Interviewer: The starting design is a nanobody (VHH) of 117 residues, and its target is an acylphosphatase from Planctomycetota.

The nanobody: QWQLVESGGGLVQAGGSLRLSCTASGFVSGIIRMGWYRQTAGNEREWVAFIWSEGRTWYADSVKGRFTISRDNAKNTVYLQMNSLKPEDTAVYYCAAKDRRTGKKSWGQGTPVTVSS

The target: MKQQRIVYFSGTVQGVGFRFTACRAAAGFDVTGCVRNLPDGRVHCLIEGQGDQIDAFLEELERRMRGYIRHTTQQTAPPSGRWESFDVAY

Predicted structure:
Amino acid sequence: MKQQRIVYFSGTVQGVGFRFTACRAAAGFDVTGCVRNLPDGRVHCLIEGQGDQIDAFLEELERRMRGYIRHTTQQTAPPSGRWESFDVAY
Amino acid sequence: QWQLVESGGGLVQAGGSLRLSCTASGFVSGIIRMGWYRQTAGNEREWVAFIWSEGRTWYADSVKGRFTISRDNAKNTVYLQMNSLKPEDTAVYYCAAKDRRTGKKSWGQGTPVTVSS
Repeated sequence: MKQQRIVYFSGTVQGVGFRFTACRAAAGFDVTGCVRNLPDGRVHCLIEGQGDQIDAFLEELERRMRGYIRHTTQQTAPPSGRWESFDVAY
Repeated sequence: QWQLVESGGGLVQAGGSLRLSCTASGFVSGIIRMGWYRQTAGNEREWVAFIWSEGRTWYADSVKGRFTISRDNAKNTVYLQMNSLKPEDTAVYYCAAKDRRTGKKSWGQGTPVTVSS
């Protein structure tokens, strides 16, 4: 069953290729959504897909960004269906 | 555009094993990953396993520890080794490949698997 996952990353996460890395990782999974930098220095990631796919994507993203992420929060929500791909948002 | 051809499906008793094969033919450059989905009547196709072009693998929770995906790069072939099969694994199994450039999936014709109790 599809869901939406709302994820915030804290740490040295801006200016380090995080958003590029997220888009590259997302291409290997059945997920849609977006990634963006927030004014407070966090990175926001909104992901839609099956829960197993979202989990696999996040595991891979966190593996690639090991050492940069200090703290992660997640929330689950109903899917919006608005996203046809996974891209950088502004 | 490449074509995907699955084989290896069939009837097997619970606890048994099957090995599915999927061969990509035609112009095969640009595949980022290949994998397997399965579908029962009246339901959406459900993800089973992926293998990325660099060899990393990912599995759905329902098959972890029982199924193994592997690849033969020389043959452009992906295998799904299915062990400890259960009646709930009964489905039509589809191979899929994801195009790096377009992001679109291509599907095989499907190979039926029936697991009897």

How does one sit on the other?

Designer: The predictions give it no reliable position on the target, so I can't assign it any contacts. All the structures and binding effects we discuss are computed, and none is measured. Residues are numbered sequentially along each chain, without an antibody numbering scheme.

Interviewer: Each variant is built on the best design so far, the incumbent, and compared with it. What does R33T do in the binder's CDR1?

Designer: It ranks lower than the starting design. A long, positively charged side chain becomes short and neutral, but neither design has a dependable pose, so contacts can't explain the drop.

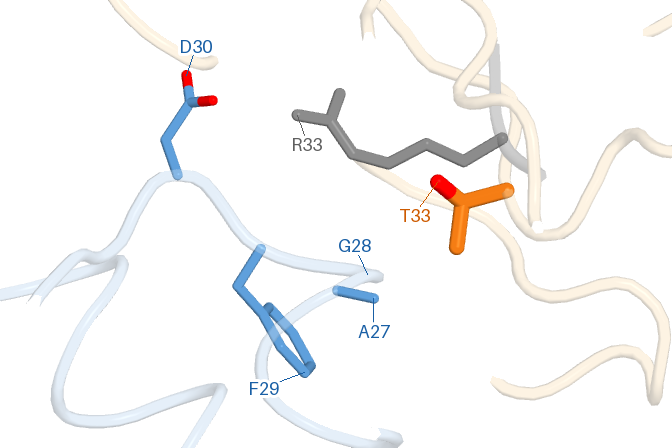
R33T is shown with target A27, G28, F29 and D30, with the old side chain gray, the new one orange and the target residues blue. Each close-up shows one of several predicted models, with close polar atoms joined by dashes; some don't hold up in repeat predictions, and the text doesn't count them.

Interviewer: And K98Q, in CDR3?

Designer: The predicted effect is negative. Glutamine can still form hydrogen bonds but lacks lysine's charge. With the binder's placement uncertain before and after, I can't name a lost partner.

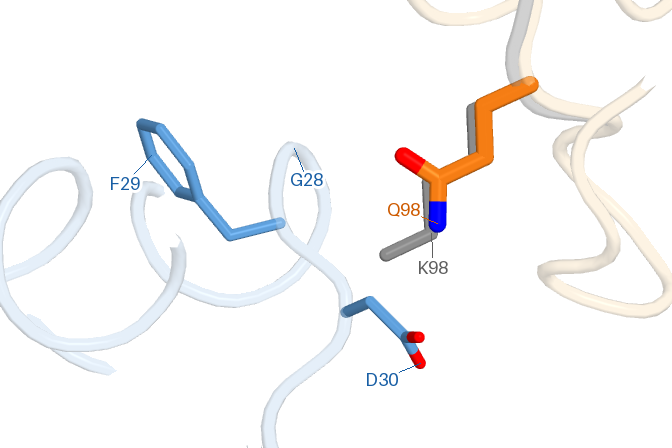
K98Q is shown with target G28, F29 and D30, the old binder overlaid on the new pose.

Interviewer: Suppose K98Q comes with W52R, in CDR2.

Designer: That pair is predicted to weaken binding. It removes a positive charge from one loop and puts one in place of an aromatic ring in another. The pose stays unresolved.

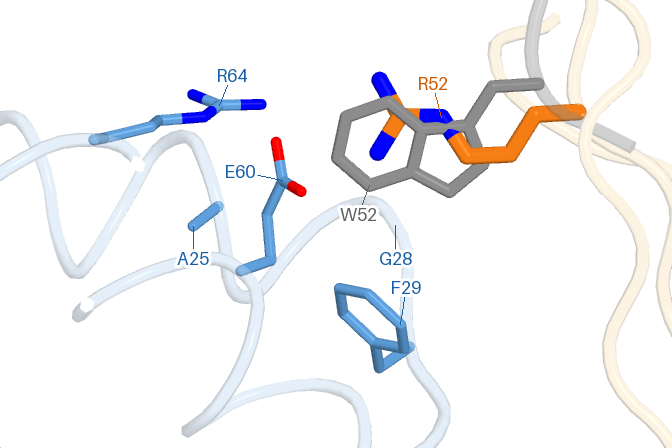
W52R is shown with target A25, G28, F29, E60 and R64.

Interviewer: What about W52Y alone?

Designer: Predicted affinity is lower. Tyrosine keeps an aromatic face, though a smaller one, and carries a hydroxyl. There is no trustworthy interface to show which difference matters.

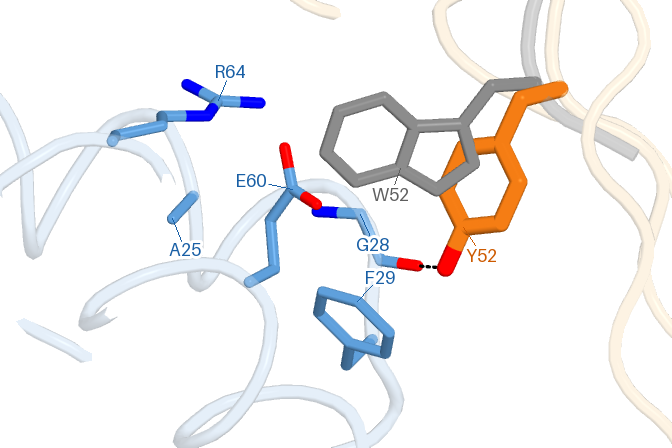
W52Y is shown with target A25, G28, F29, E60 and R64.

Interviewer: How does K105F fare in CDR3?

Designer: It ranks lower. A flexible, charged side chain gives way to a hydrophobic ring, and the binder still has no clear place on the target.

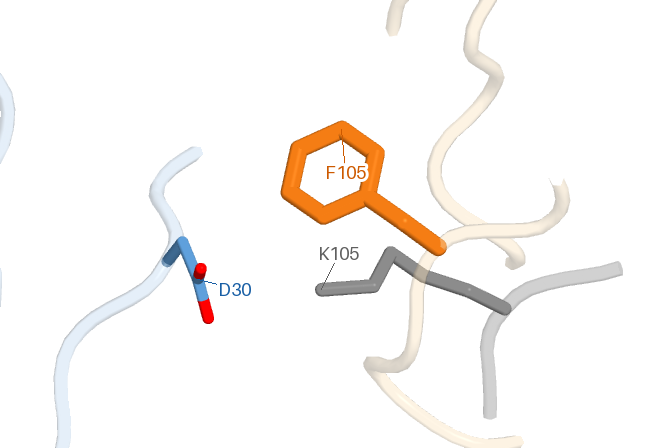
K105F is shown with target D30.

Interviewer: What happens with R33M?

Designer: Its predicted effect is negative. Methionine retains much of arginine's length without its charge or hydrogen-bond donors, but the placement is too uncertain to supply a reason.

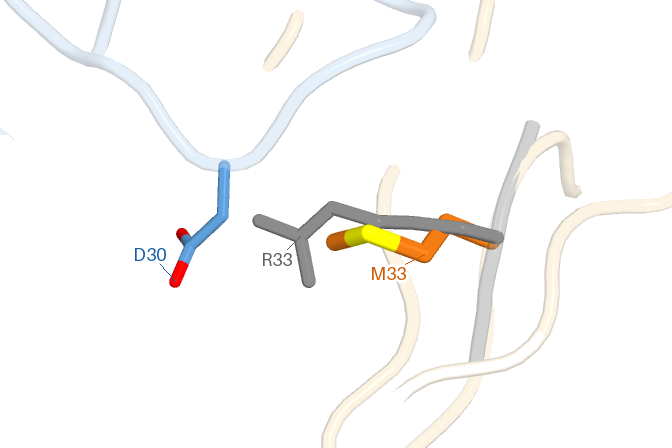
R33M is shown with target D30, the old binder overlaid on the new pose.

Interviewer: And R33S?

Designer: Serine also ranks lower, again without a settled pose. Small polar and longer hydrophobic replacements alike fall behind arginine here, and the starting design remains the incumbent.

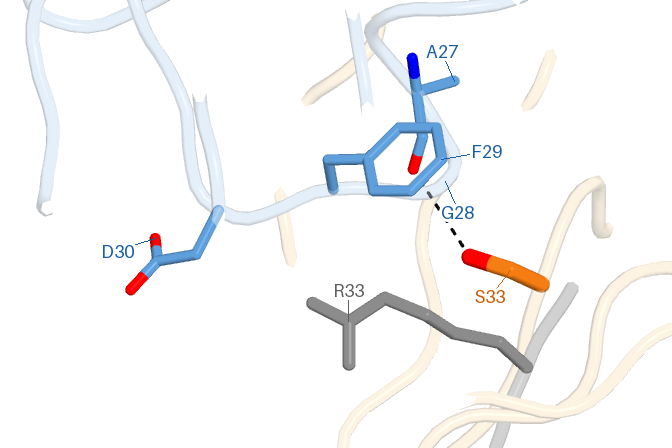
R33S is shown with target A27, G28, F29 and D30.

Interviewer: What does F50Q do in CDR2?

Designer: Predicted affinity is far higher, and this variant becomes the incumbent. Where the phenylalanine design has no reliable pose, this one docks against a target loop and its neighboring helices. Binder Q50 hydrogen-bonds to the backbone of target G28 and to target Q53. My inference is that its amide satisfies polar groups that a phenyl ring cannot, helping to fix the binder's orientation.

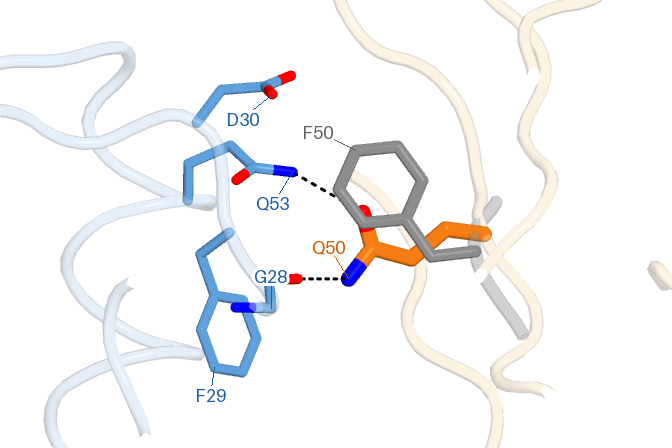
F50Q is shown with target G28, F29, D30 and Q53.

Interviewer: With F50Q carried forward, what about R56L in CDR2 plus K105E?

Designer: That variant ranks far lower. In the incumbent, binder R56 forms a salt bridge with target E60, and binder K105 forms one with target D30. Leucine can't pair with an acid, and glutamate could repel one. The pose becomes unreliable, and either edit or both could be responsible.

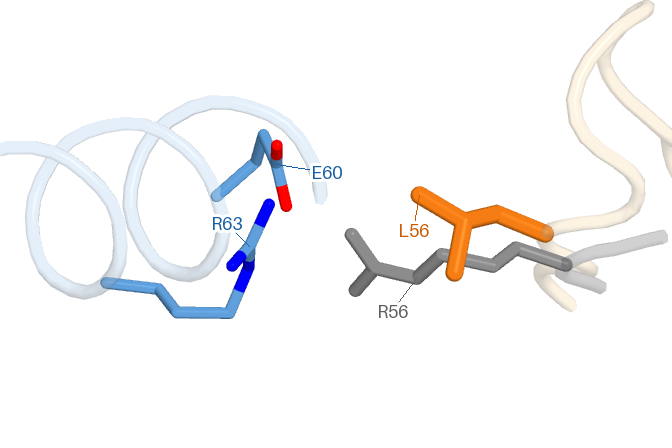
R56L is shown with target E60 and R63.

Interviewer: And R33G together with K105V?

Designer: They are predicted to weaken binding greatly. Binder R33 hydrogen-bonds to the target's G28 backbone and rests against G28 and F29. Like binder K105, it also forms a salt bridge with target D30. The variant removes both positive partners of that aspartate, which may be why it has no clear placement, though I can't separate the edits.

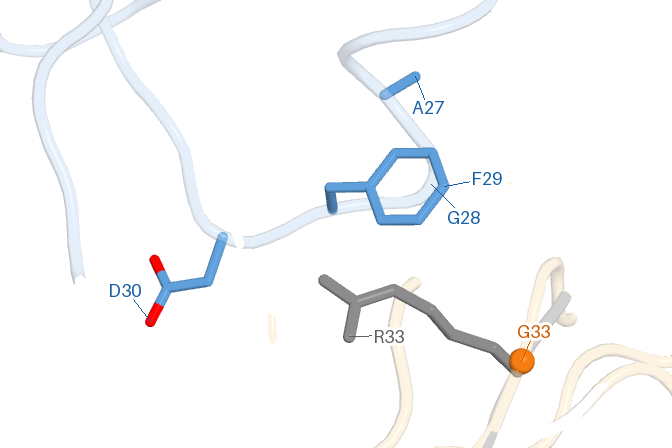
R33G is shown with target A27, G28, F29 and D30.

Interviewer: How does W58Y, in CDR2, compare?

Designer: It ranks lower. Binder W58 lies against target F29 and A56. Tyrosine keeps those contacts, reaches target E59 and hydrogen-bonds to target E60. Elsewhere, binder Q50 gains contact with target F29, and binder A60 and D61 with target D52.

However, binder R33 loses touch with target F29, while binder W52 loses its hydrogen bond to the target's G28 backbone and its packing against E60. Those losses may outweigh the gains, so an edit has to be judged across the whole interface.

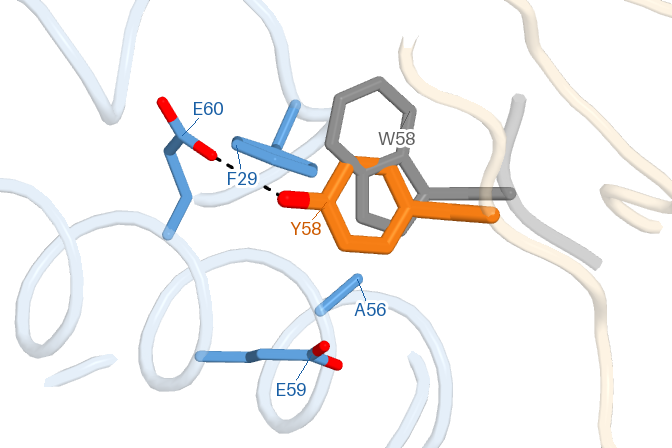
W58Y is shown with target F29, A56, E59 and E60.

Interviewer: What is the effect of R56D?

Designer: The predicted effect is strongly negative. Binder R56 pairs with target E60 while sitting near the positively charged target R63. Aspartate might seem a match for the latter, but it gives up the salt bridge, and the binder no longer docks reliably. I infer that pairing with E60 matters more than relieving repulsion from R63.

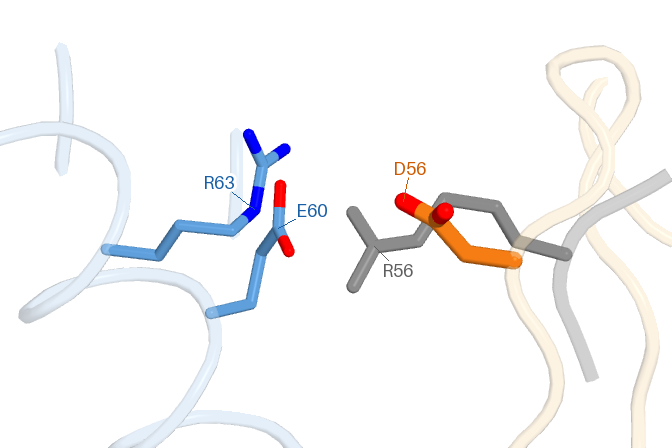
R56D is shown with target E60 and R63.

Interviewer: What about Q50F with W52N?

Designer: Predicted affinity is far lower, and the pose is uncertain. Restoring phenylalanine removes the amide that bonds to target G28 and Q53. Binder W52 also bonds to the G28 backbone and covers target G28, F29 and E60, a surface asparagine is probably too small to span. Given the F50Q result, the reversal alone might account for the drop.

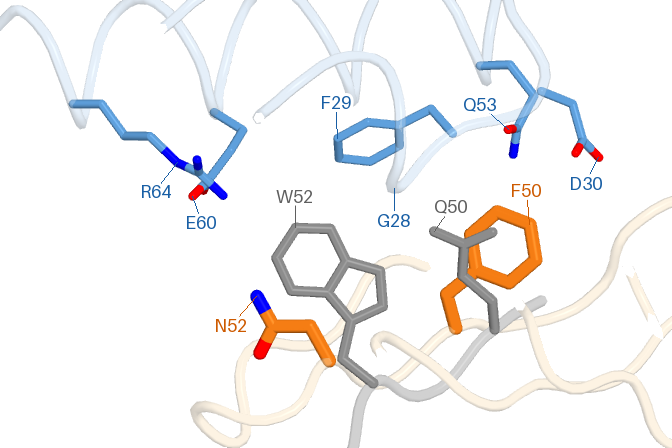
Q50F and W52N are shown with target G28, F29, D30, Q53, E60 and R64.

Interviewer: And W52Y with R56K?

Designer: The variant ranks far lower, with no dependable pose. Both edits preserve chemical class, but tyrosine may not reproduce tryptophan's hydrogen bond to target G28, and lysine may meet target E60 less well than arginine does. Shape and reach seem to matter for at least one of these positions.

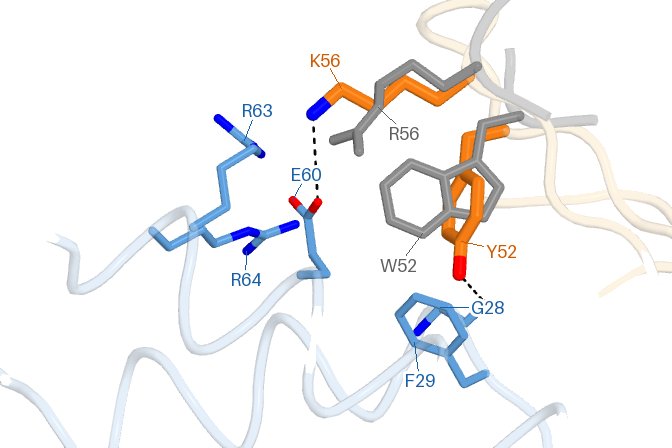
W52Y and R56K are shown with target G28, F29, E60, R63 and R64.

Interviewer: How do Q50H and R56W fare together?

Designer: Their predicted effect is large and negative. Histidine is polar but may not place its donor and acceptor as glutamine does between target G28 and Q53. Tryptophan has no charge to offer target E60. The variant's position is unresolved, and neither edit can be singled out.

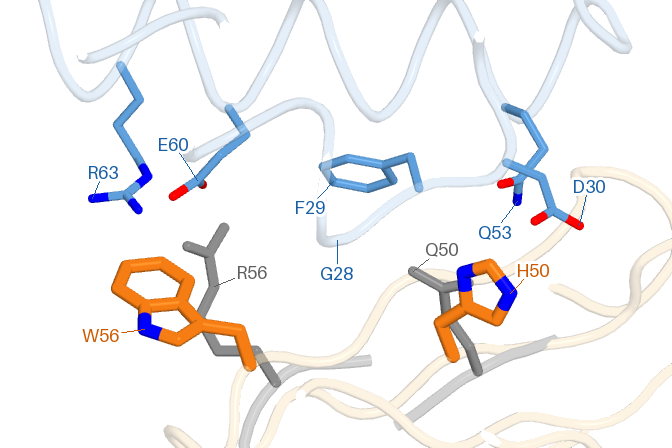
Q50H and R56W are shown with target G28, F29, D30, Q53, E60 and R63.

Interviewer: What happens with R33D and W58F?

Designer: The pair is predicted to strengthen binding, so both edits join F50Q in the new incumbent. Binder D33 only grazes target G28, giving up arginine's backbone hydrogen bond there, its contact with target F29 and its salt bridge with target D30. Binder F58 stays against target F29 but loses target A56.

The gains appear in CDR3, where binder K98 adds a hydrogen bond to the target's F29 backbone and binder R100 now leans on target A27. Perhaps smaller side chains let that loop settle closer, but neither edit is tested alone, so neither gets the credit.

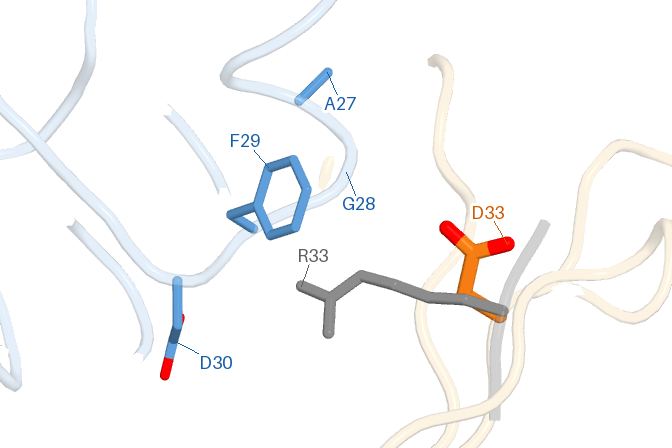
R33D is shown with target A27, G28, F29 and D30.

Interviewer: On that incumbent, what do Q50F and K98Q do?

Designer: Predicted affinity is much lower. Phenylalanine can't make binder Q50's hydrogen bonds to target G28 and Q53. Binder K98 bonds to the backbone of target A27 and F29, and a shorter, neutral glutamine may serve those carbonyls less well. The pose becomes doubtful, and the share due to each edit is unknown.

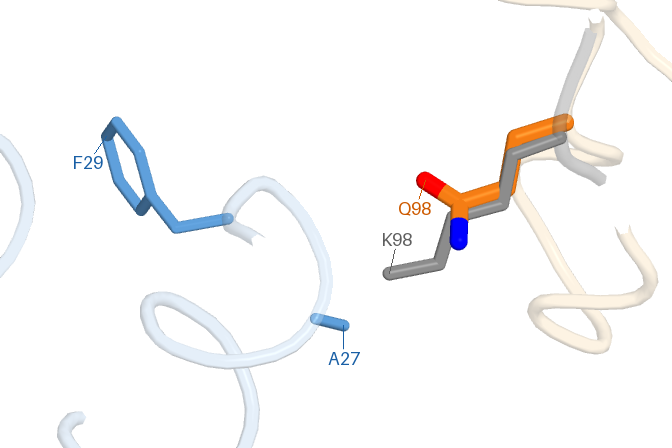
K98Q is shown with target A27 and F29, the variant overlaid on the earlier design's pose.

Interviewer: And R56Y?

Designer: It ranks far lower. Tyrosine can hydrogen-bond but cannot replace the salt bridge with target E60, and the binder loses its defined placement. As with R56D, removing the like-charge pairing with target R63 apparently doesn't compensate.

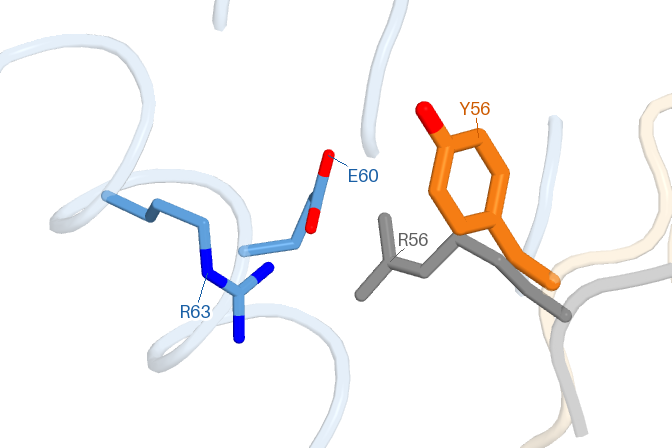
R56Y is shown with target E60 and R63.

Interviewer: What about K98Y with R100V, both in CDR3?

Designer: They are predicted to weaken binding sharply, leaving no reliable pose. Tyrosine replaces the amine that bonds to the backbone of target A27 and F29. Valine removes a positive charge near target R64, but also the long side chain that lies along target A27 and G28. Either change could loosen CDR3's hold.

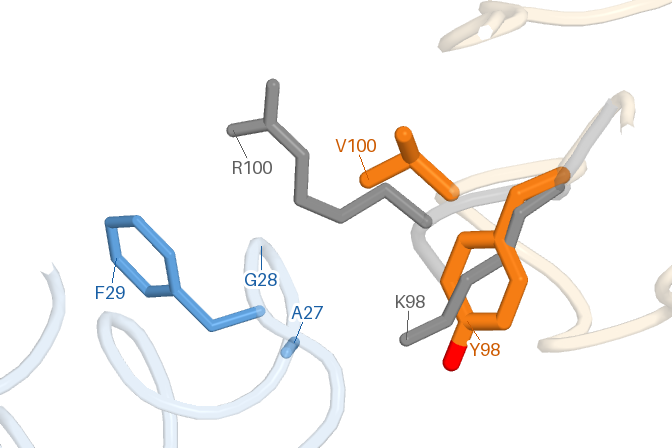
K98Y and R100V are shown with target A27, G28 and F29, the variant overlaid on the earlier design's pose.

Interviewer: Which design ranks highest overall?

Designer: The one carrying R33D, F50Q and W58F. It ranks far higher than the start, and its interface is predicted with moderate confidence.

Its sequence: QWQLVESGGGLVQAGGSLRLSCTASGFVSGIIDMGWYRQTAGNEREWVAQIWSEGRTFYADSVKGRFTISRDNAKNTVYLQMNSLKPEDTAVYYCAAKDRRTGKKSWGQGTPVTVSS

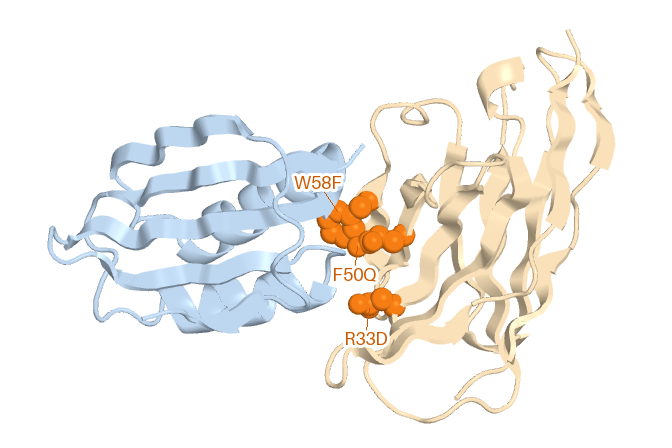
The whole final complex is shown with the target pale blue, the binder pale orange and the side chains changed by R33D, F50Q and W58F as orange spheres.

Interviewer: So what does this target want from a binder?

Designer: The predictions favor hydrogen bonds to the target backbone from A27 to F29, aromatic packing around target F29, and positive partners for the nearby acids. The clearest evidence is for glutamine at binder position 50, linking target G28 and Q53, and arginine at binder position 56, pairing with target E60.

The modelled interface also uses binder W52 for both packing and a backbone hydrogen bond, K98 for backbone hydrogen bonds, R100 for packing and K105 for a salt bridge with target D30. Their individual importance is less certain, because in the docked designs they change only alongside other residues. In the binder's framework, which no edit tests, Y37 bonds to target D30, W47 meets target Q50, D52 and Q53, and D61 contacts target D52 despite their like charges.

At binder positions 33 and 58, the predictions favor aspartate and phenylalanine as a pair, while tyrosine at 58 ranks below tryptophan despite its added contacts. They argue against restoring phenylalanine at binder position 50, replacing R56 or stripping positive side chains from CDR3, and against assuming that one aromatic or basic residue can stand in for another.